Substitutions in a minibinder against a Clostridium Gfo/Idh/MocA family protein

The target is a Gfo/Idh/MocA family protein from Clostridium.

Target sequence: MIKWGIIAPGSIANAFAKEVKNTKDGILSAVYGRNEDKTKEFAKIHKIDKYYSDIDEFLKDEDIDAVYIATPHNVHMEYAKKCVKAKKHILCEKSFSYNYKTGKEVIDLAKEYNVFSWMFWHTPVIQELERLRQEDCREFKA

Starting binder sequence: NEYKRYRKNFKAAMKMIAAFARLRKAKKISEKAYKKALEKANKIVDEFLEAEEKDEEIDVDKIDEKFQQILRAAQ

Predicted complex (target, then binder):
Amino acid sequence: MIKWGIIAPGSIANAFAKEVKNTKDGILSAVYGRNEDKTKEFAKIHKIDKYYSDIDEFLKDEDIDAVYIATPHNVHMEYAKKCVKAKKHILCEKSFSYNYKTGKEVIDLAKEYNVFSWMFWHTPVIQELERLRQEDCREFKA
Amino acid sequence: NEYKRYRKNFKAAMKMIAAFARLRKAKKISEKAYKKALEKANKIVDEFLEAEEKDEEIDVDKIDEKFQQILRAAQ
Repeated sequence: MIKWGIIAPGSIANAFAKEVKNTKDGILSAVYGRNEDKTKEFAKIHKIDKYYSDIDEFLKDEDIDAVYIATPHNVHMEYAKKCVKAKKHILCEKSFSYNYKTGKEVIDLAKEYNVFSWMFWHTPVIQELERLRQEDCREFKA
Repeated sequence: NEYKRYRKNFKAAMKMIAAFARLRKAKKISEKAYKKALEKANKIVDEFLEAEEKDEEIDVDKIDEKFQQILRAAQ
């Protein structure tokens, strides 16, 4: 059974948490977020045992196998690279402004660290995700 | 509808990540076999990104078939 970590709480992260519960292959193990109170509440709602407000402590948690990156698109690649260097598998949604060169950097890093990375998008769903991501981005920047 | 296709593709991605995580944790295949399977899978992801840059239509079911073949060959 695969143990998932989440970076960071928000509407996209809620959708992911719901999908993990629909699978037989994984459970939610940890969540990271800069806002401790919001992160603790997210963990409580989704019955996640561990929450972190220090990214390094989150990444040192050996119980986390893979990480879903639910941050705004402007910081996706930064968190993706950190997770890959910590030898975590990653799942990250591609933003509308995604480009091949940036995605290639993450894929090449994943090869170096022997982890699997996946990025995807779908046009009709992207409009809904962009609306949700803009909500998270405003809150994240503030 | 498109939302259902998105969820199908999302579940497929989660399934593949879980498969590779299990292969690494179980240690029932050699490190060499794991790295070879991972290299093939990451190459498919790279091909997917190239196809999208060219605005080419992407057949997710064909990609999933390729992933399943990689997993079977590794075991």

All structures and binding effects described here are computed predictions, and none has been measured.

1. Imagine a mutant that differs from the starting binder only by Tyr6Leu and Ala41Gln. How would its affinity compare? It is predicted to be lower, so the starting binder remains the running best. In the binder's first helix, Tyr6 hydrogen-bonds to target Glu93 and lies against target Phe120, Val125 and Leu129. Leucine keeps hydrophobic contacts but cannot make that bond. In the second helix, binder Gln41 touches target Phe116 as alanine did, while binder Val45 loses contact with that ring. Either the missing bond or crowding near the ring could be responsible.

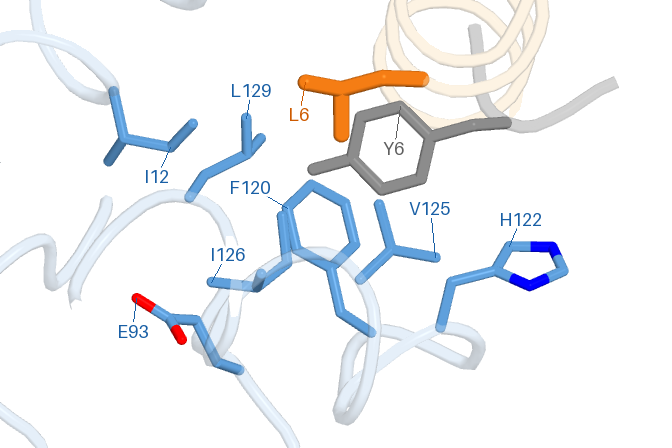
Tyr6Leu near target Glu93, Phe120, Val125 and Leu129, with the old side chain in gray, the new one in orange and target residues in blue. These views use one predicted model apiece and draw its polar contacts as dashes; a bond that most other predictions lack is treated as absent in the text.

2. Were the binder to carry Arg24Leu and Glu50Phe, how would it fare? It is predicted to be on par with the running best, which stays unchanged. Binder Arg24, late in the first helix, hydrogen-bonds to target His89 and the backbone of target Lys87, whereas leucine finds no lasting partner. In the second helix, binder Phe50 rests on target Tyr100 without the glutamate's hydrogen bond. These bonds appear dispensable, unless one substitution offsets the other.

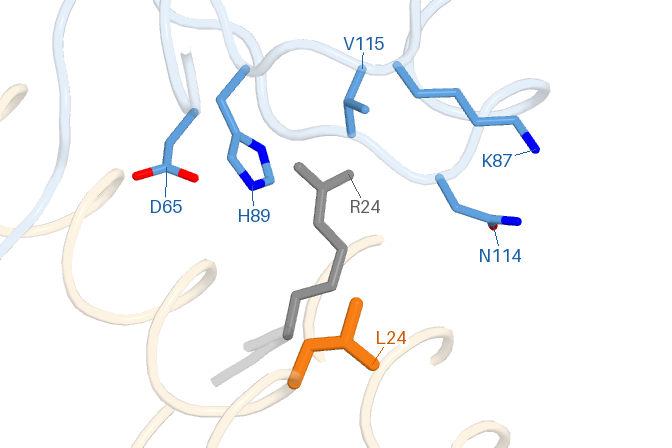
Arg24Leu beside target Asp65, Lys87 and His89.

3. May I ask whether Phe20Trp with Lys35Asn is good or bad news for binding? Neither, by prediction, and the pair is not kept. Tryptophan in the first helix meets target Phe116 as phenylalanine did, and asparagine in the second preserves the contact with target Asn114. Each position keeps its partner, which may be why little changes even though binder Arg24 lets go of target His89.

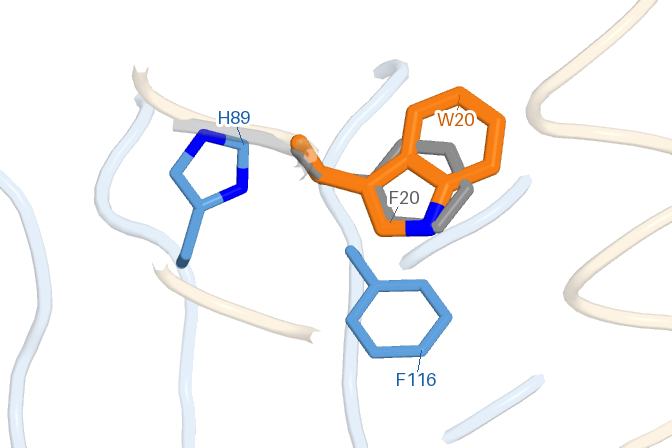
Phe20Trp beside target His89 and Phe116.

4. Suppose the only change to the running best is Leu38Lys. How would the affinity compare? It is predicted to fall, so leucine stays. Binder Leu38, in the second helix, sits against target Asn114, Val115 and Phe116. The mutant cannot be placed reliably on the target, so its contacts are unknown. A plausible cause is the cost of burying a charge where a hydrophobic side chain had fitted.

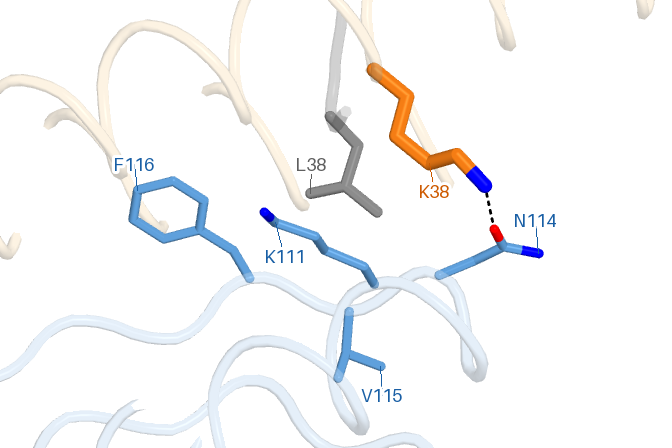
Leu38Lys with target Lys111, Asn114, Val115 and Phe116.

5. How would the binder fare with Phe10Met? It is predicted to bind better, and this mutant becomes the running best. In the first helix, binder Phe10 touches target Phe16, Glu19, Leu91 and Phe120. Methionine keeps these partners except Leu91, which now meets binder Ala13 and parts from binder Ile17. A flexible hydrophobic chain may settle between the target's rings more easily than a rigid one, though the contacts show no obvious gain.

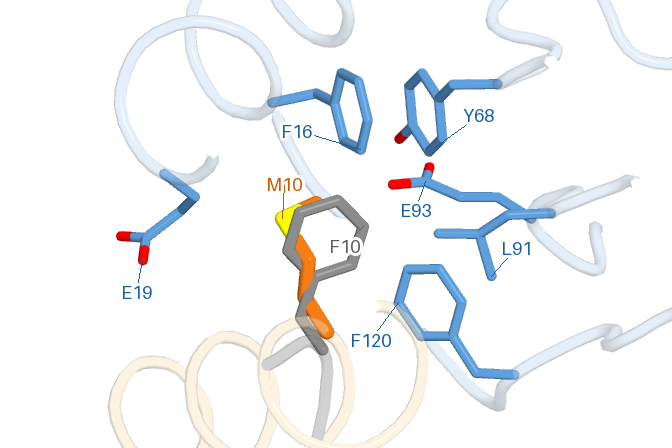
Phe10Met among target Phe16, Glu19, Leu91 and Phe120.

6. Is Ala18Leu with Arg24Tyr good or bad news for binding? The prediction is bad news, and both first-helix substitutions are dropped. Binder Leu18 adds target Thr23 to the alanine's contacts with target Ile2 and Asp25. Binder Tyr24 gives up the arginine's bonds to target Lys87 and His89 and holds nothing in their place. Mutant 2 tolerates a similar loss, so the fault may lie with leucine among polar neighbours or with the tyrosine itself.

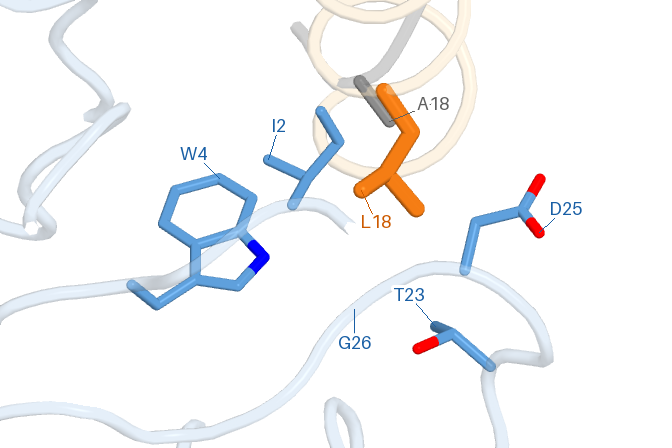
Ala18Leu near target Ile2, Trp4, Thr23 and Asp25.

7. Picture the running best with Lys25Leu and Lys35Arg. What happens to its affinity? The computed affinity is lower, and neither is kept. Binder Lys25, in the first helix, forms a salt bridge with target Asp65, which the uncharged leucine only grazes. Binder Arg35 touches target Asn114 just as lysine did. The lost salt bridge is the likelier cause, although the pair does not isolate it.

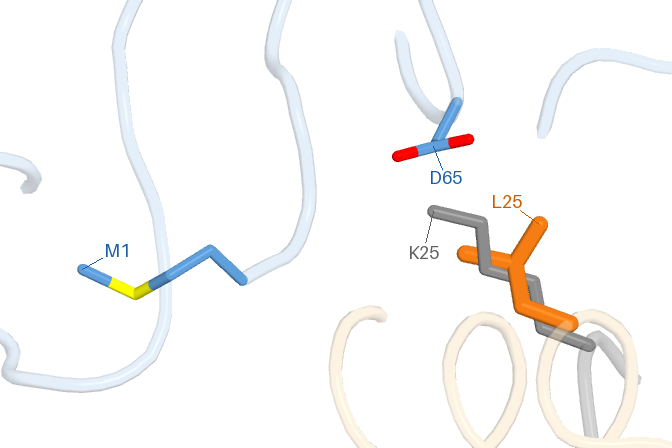
Lys25Leu beside target Met1 and Asp65.

8. Were the binder to carry Ile17Gly and Glu50Phe, how would it do? It is predicted to do worse, and the running best stands. Midway along the first helix, binder Ile17 contacts target Trp4 and Phe116, while glycine hardly reaches the latter. Binder Phe50 stays on target Tyr100, as in the neutral mutant 2. Suspicion therefore falls on glycine, which removes hydrophobic bulk and also tends to destabilize a helix.

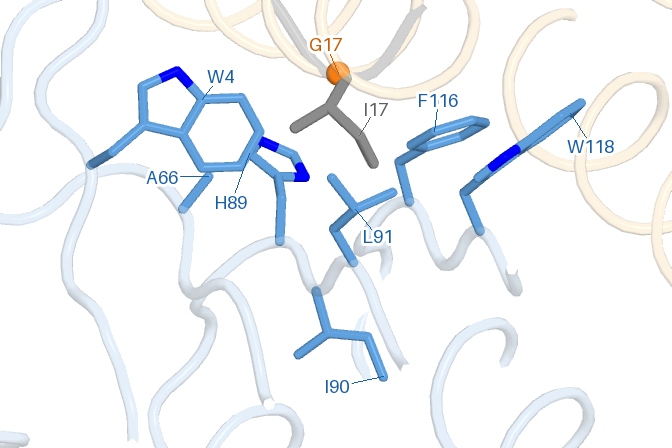
Ile17Gly among target Trp4, Leu91, Phe116 and Trp118.

9. What sort of news would Lys25Glu with Glu52Ala be for binding? Bad news, according to the prediction, so both are set aside. Binder Glu25 puts a negative charge beside target Asp65, where lysine had supplied a salt bridge. In the second helix, binder Ala52 loses the glutamate's salt bridge to target Lys94, though it still touches target Trp121 and makes a backbone hydrogen bond with it. Both substitutions remove a favorable charge pairing, and either could matter.

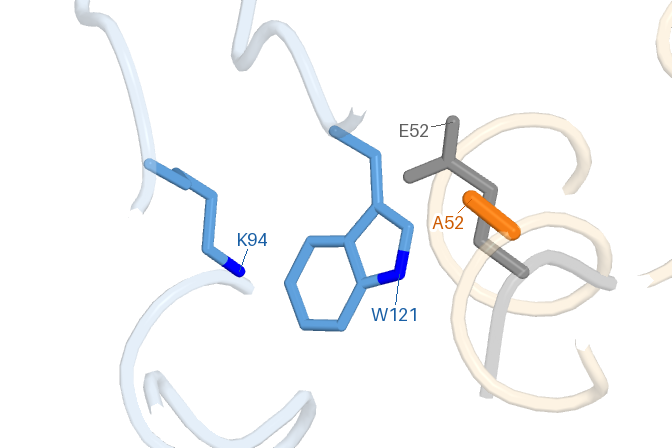
Glu52Ala beside target Lys94 and Trp121.

10. Imagine a mutant differing from the running best only by Asn42Gln and Asp46Glu. How would its affinity compare? It is predicted to be higher, and both join Phe10Met in the running best. Each second-helix side chain grows by one carbon and keeps its chemistry. Where binder Asn42 touched only target Lys111, glutamine also reaches target Ile107 and Phe116 and hydrogen-bonds to the target's Ser117 and Val115 backbone. Binder Glu46 retains the salt bridge to target Lys104 and gains target Ile107, although it approaches the target's negative Asp108. Longer reach probably helps, but neither substitution can be credited alone.

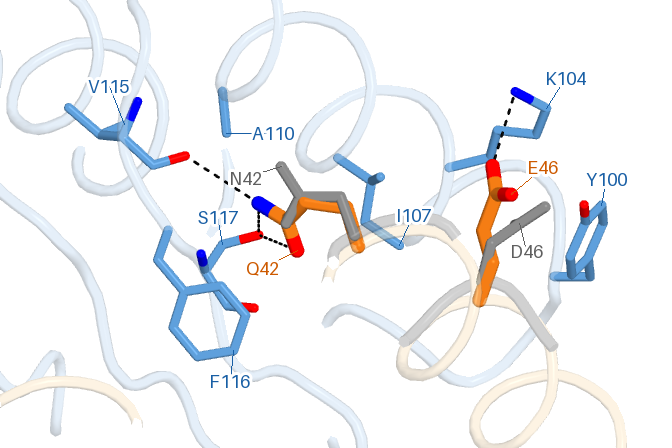
Asn42Gln and Asp46Glu with target Lys104, Ile107, Val115, Phe116 and Ser117.

11. How would a binder with Ala21Leu and Lys35Arg fare? Its modelled binding is worse, so the pair is discarded. In the first helix, binder Ala21 touches only target Ile2. Leucine extends to target Asp65 and His89, and binder Arg24 loses its hydrogen bonds nearby. Binder Arg35 gains a hydrogen bond to target Asn114. Leucine may crowd a polar patch, though Lys35Arg also appears in mutant 7 and cannot be cleared.

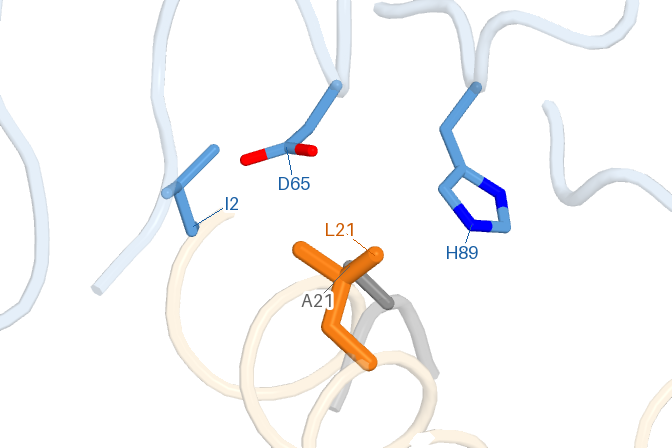
Ala21Leu near target Ile2, Asp65 and His89.

12. May I ask whether Leu38Thr with Glu46Tyr helps or harms binding? It is predicted to harm it, and neither is carried forward. The shorter, more polar binder Thr38 loses the leucine's hold on target Asn114, Val115 and Phe116. Binder Tyr46 stays on target Ile107 but trades a salt bridge with target Lys104 for a hydrogen bond to target Asp108. The result fits the need for leucine suggested by mutant 4, though the lost charge may contribute.

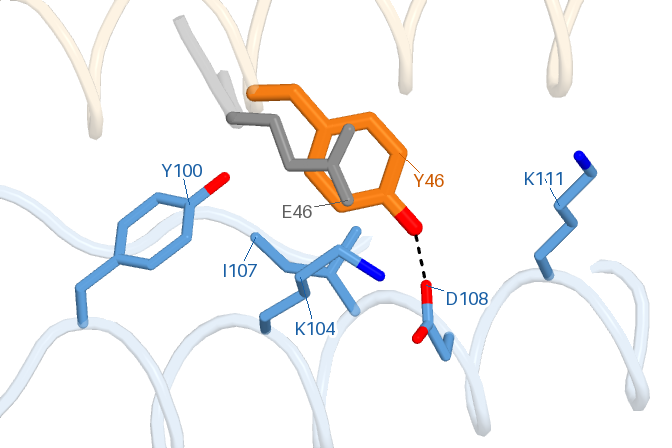
Glu46Tyr near target Lys104, Ile107, Asp108 and Lys111.

13. Suppose the running best takes on Tyr6His and Ala18Glu. How would its affinity compare? It is predicted to rise, making this mutant the running best. Binder Tyr6 had been resting on target Val125 and Leu129, whereas histidine hydrogen-bonds to target Glu93 and contacts target Lys94 and Phe120. Binder Glu18 keeps the alanine's neighbours and adds hydrogen bonds to target Trp4 and Thr23. The new bonds plausibly outweigh the glutamate's closeness to the negative target Asp25, but each substitution's share is unknown.

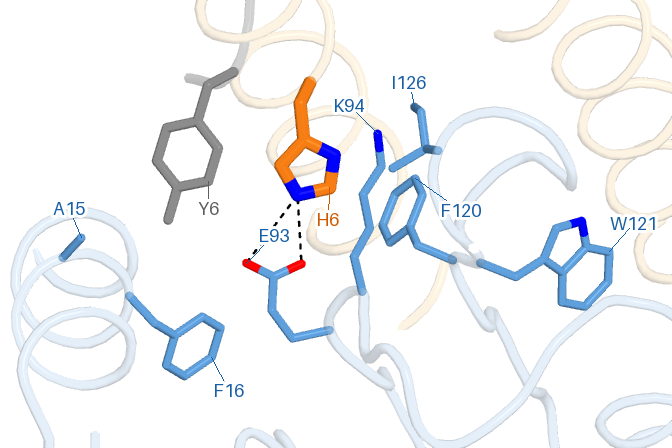
Tyr6His near target Glu93, Lys94 and Phe120.

14. Were the binder to carry Ala13Gly and Glu53Val, how would it fare? It is expected to bind less well, and the running best is retained. In the first helix, binder Ala13 nestles against target Leu91, Trp118 and Phe120, while glycine makes only faint contact with the first two. Binder Val53, in the second helix, touches target Tyr100 as glutamate did. Losing the alanine's methyl group seems the larger change, although neither new residue is a strong helix former.

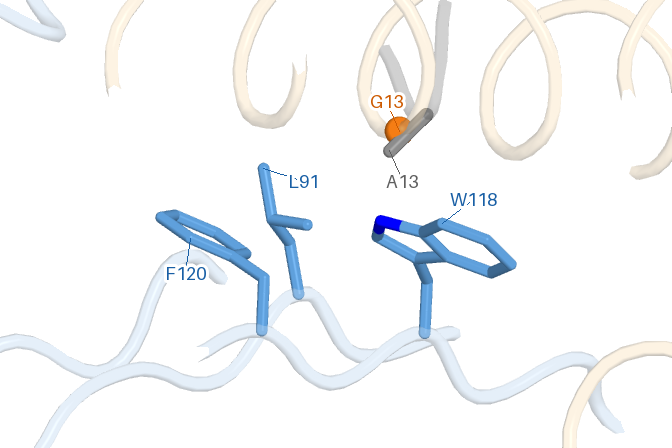
Ala13Gly beside target Leu91, Trp118 and Phe120.

15. Is Lys15Arg good or bad news for binding? It is predicted to be neither, and lysine stays. Binder position 15 lies in the first helix, but neither side chain engages the target consistently. Binder Met10 and Ala13 lose contact with target Leu91 without evident cost. Exchanging one positive residue for another outside the contact surface would be expected to matter little.

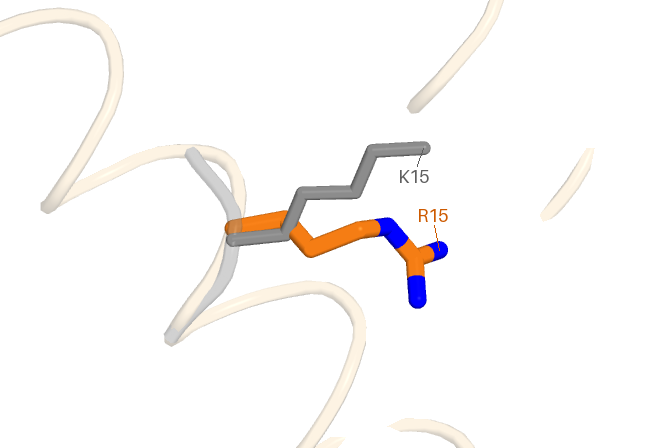
Lys15Arg, with no target residue near enough to be drawn.

16. Picture the running best with Val45Ala alone. What happens to its affinity? The predicted affinity drops, so valine is kept. Binder Val45, in the second helix, spans target Phe116 and Trp118, and alanine reaches only the tryptophan. Binder Met16 also loses contact with target Phe116. The branched side chain probably helps cover this aromatic surface.

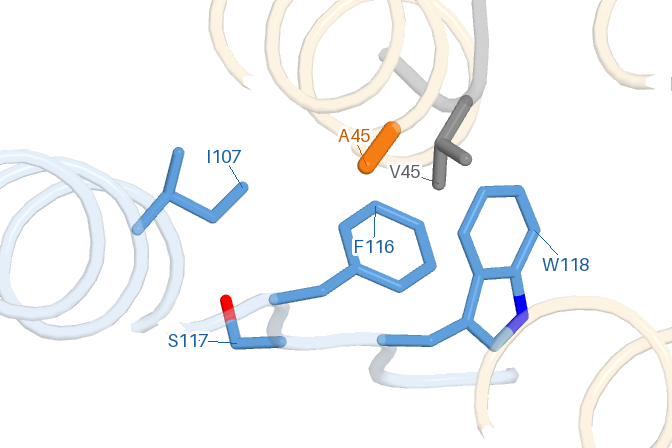
Val45Ala near target Ile107, Phe116 and Trp118.

17. How would the binder do with Gln42Trp? It is predicted to do worse, and glutamine remains. Binder Gln42 touches target Lys111 and Phe116 and hydrogen-bonds to both the side chain and backbone of target Ser117. Tryptophan lies against target Ala110, Lys111 and Asn114 and bonds to the backbone of target Val115. These contacts apparently fail to make up for leaving the target's Ser117 and Phe116.

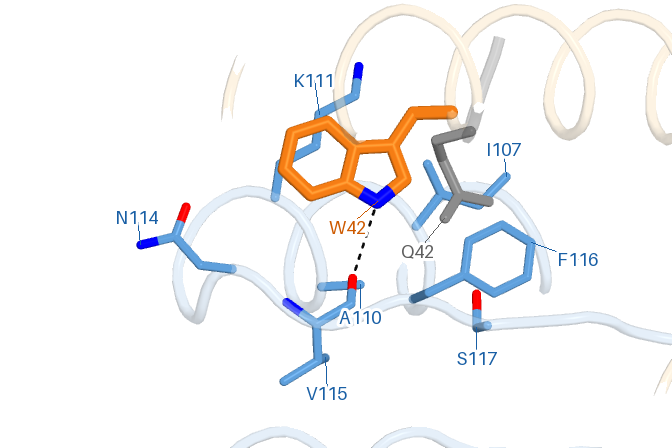
Gln42Trp among target Ala110, Lys111, Val115, Phe116 and Ser117.

18. What sort of news would Ala21Arg be for binding? The computed answer is bad news, so alanine stays. Arginine leaves target Ile2 for target Met1 and Asp65, without forming a salt bridge, and binder Met14 loses contact with target Glu19 and Val20. Together with mutant 11, this suggests that a large side chain at binder position 21 disturbs the seating of the first helix.

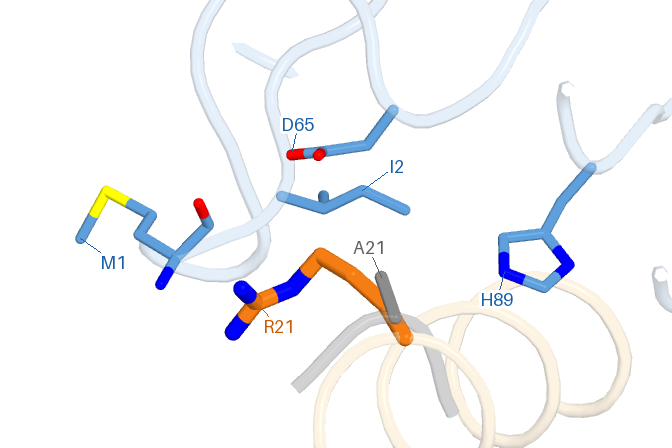
Ala21Arg near target Met1, Ile2, Asp65 and His89.

19. Imagine a mutant differing from the running best only by Ile17Trp and Glu31Thr. How would its affinity compare? It is predicted to be far lower, and neither is kept. Binder Ile17 fits among target Trp4, Leu91 and Phe116, while binder Glu31, in the second helix, has no regular target partner. No dependable bound structure emerges for the mutant. Tryptophan is probably too large for the space, though an effect of threonine on the helix cannot be excluded.

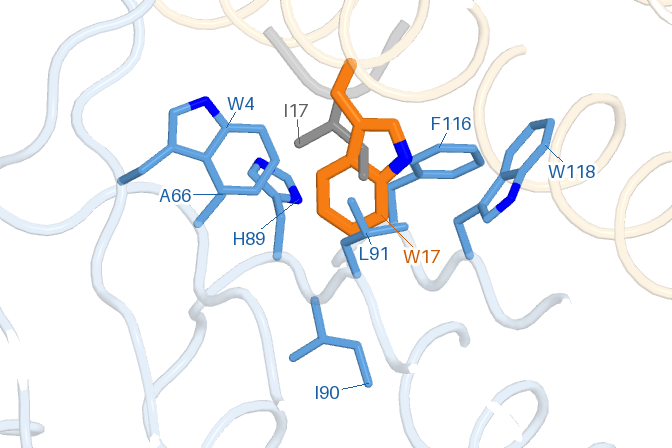
Ile17Trp among target Trp4, Leu91, Phe116 and Trp118.

The best design overall is mutant 13, which carries Tyr6His, Phe10Met, Ala18Glu, Asn42Gln and Asp46Glu. It is predicted to bind far better than the starting binder, and its interface is modelled with confidence.

Final binder sequence: NEYKRHRKNMKAAMKMIEAFARLRKAKKISEKAYKKALEKAQKIVEEFLEAEEKDEEIDVDKIDEKFQQILRAAQ

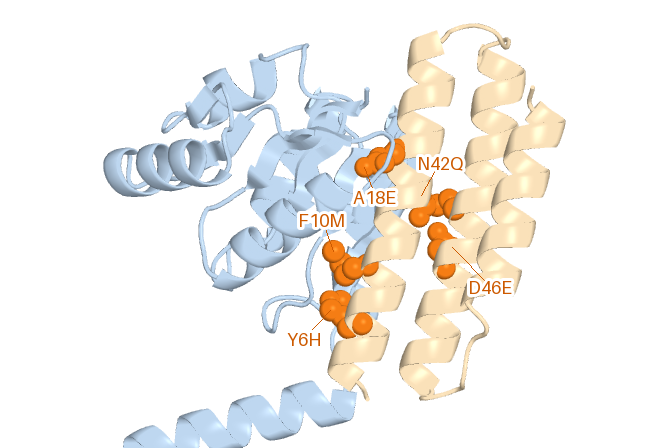
The whole final complex, with the target in pale blue, the binder in pale orange and the side chains that differ from the start as orange spheres.

What does this target want from a binder? The predictions favor closely fitted hydrophobic side chains over the target's Trp4, Leu91, Phe116, Trp118 and Phe120. On the binder, that means flexible Met10, small Ala13 and medium-sized Ile17, Leu38 and Val45, supported by Met14, Met16 and an aromatic residue at position 20. Binder Ala21 is best left small against target Ile2.

Around this core, they favor polar side chains that reach a partner: binder His6 to target Glu93, binder Glu18 to target Trp4 and Thr23, binder Gln42 to target Ser117, and binder Glu46 to a target lysine, Lys111 in the final model. These arrive in pairs, so their individual worth is uncertain. A positive charge at binder position 25, facing target Asp65, also appears useful, while binder positions 15 and 50 seem more tolerant.

The predictions argue against lysine at binder position 38, alanine at 45, tryptophan at 42 and arginine at 21. Paired substitutions also caution against glycine at 13 or 17, threonine at 38, the loss of salt bridges and, most strongly, a bulky ring at 17.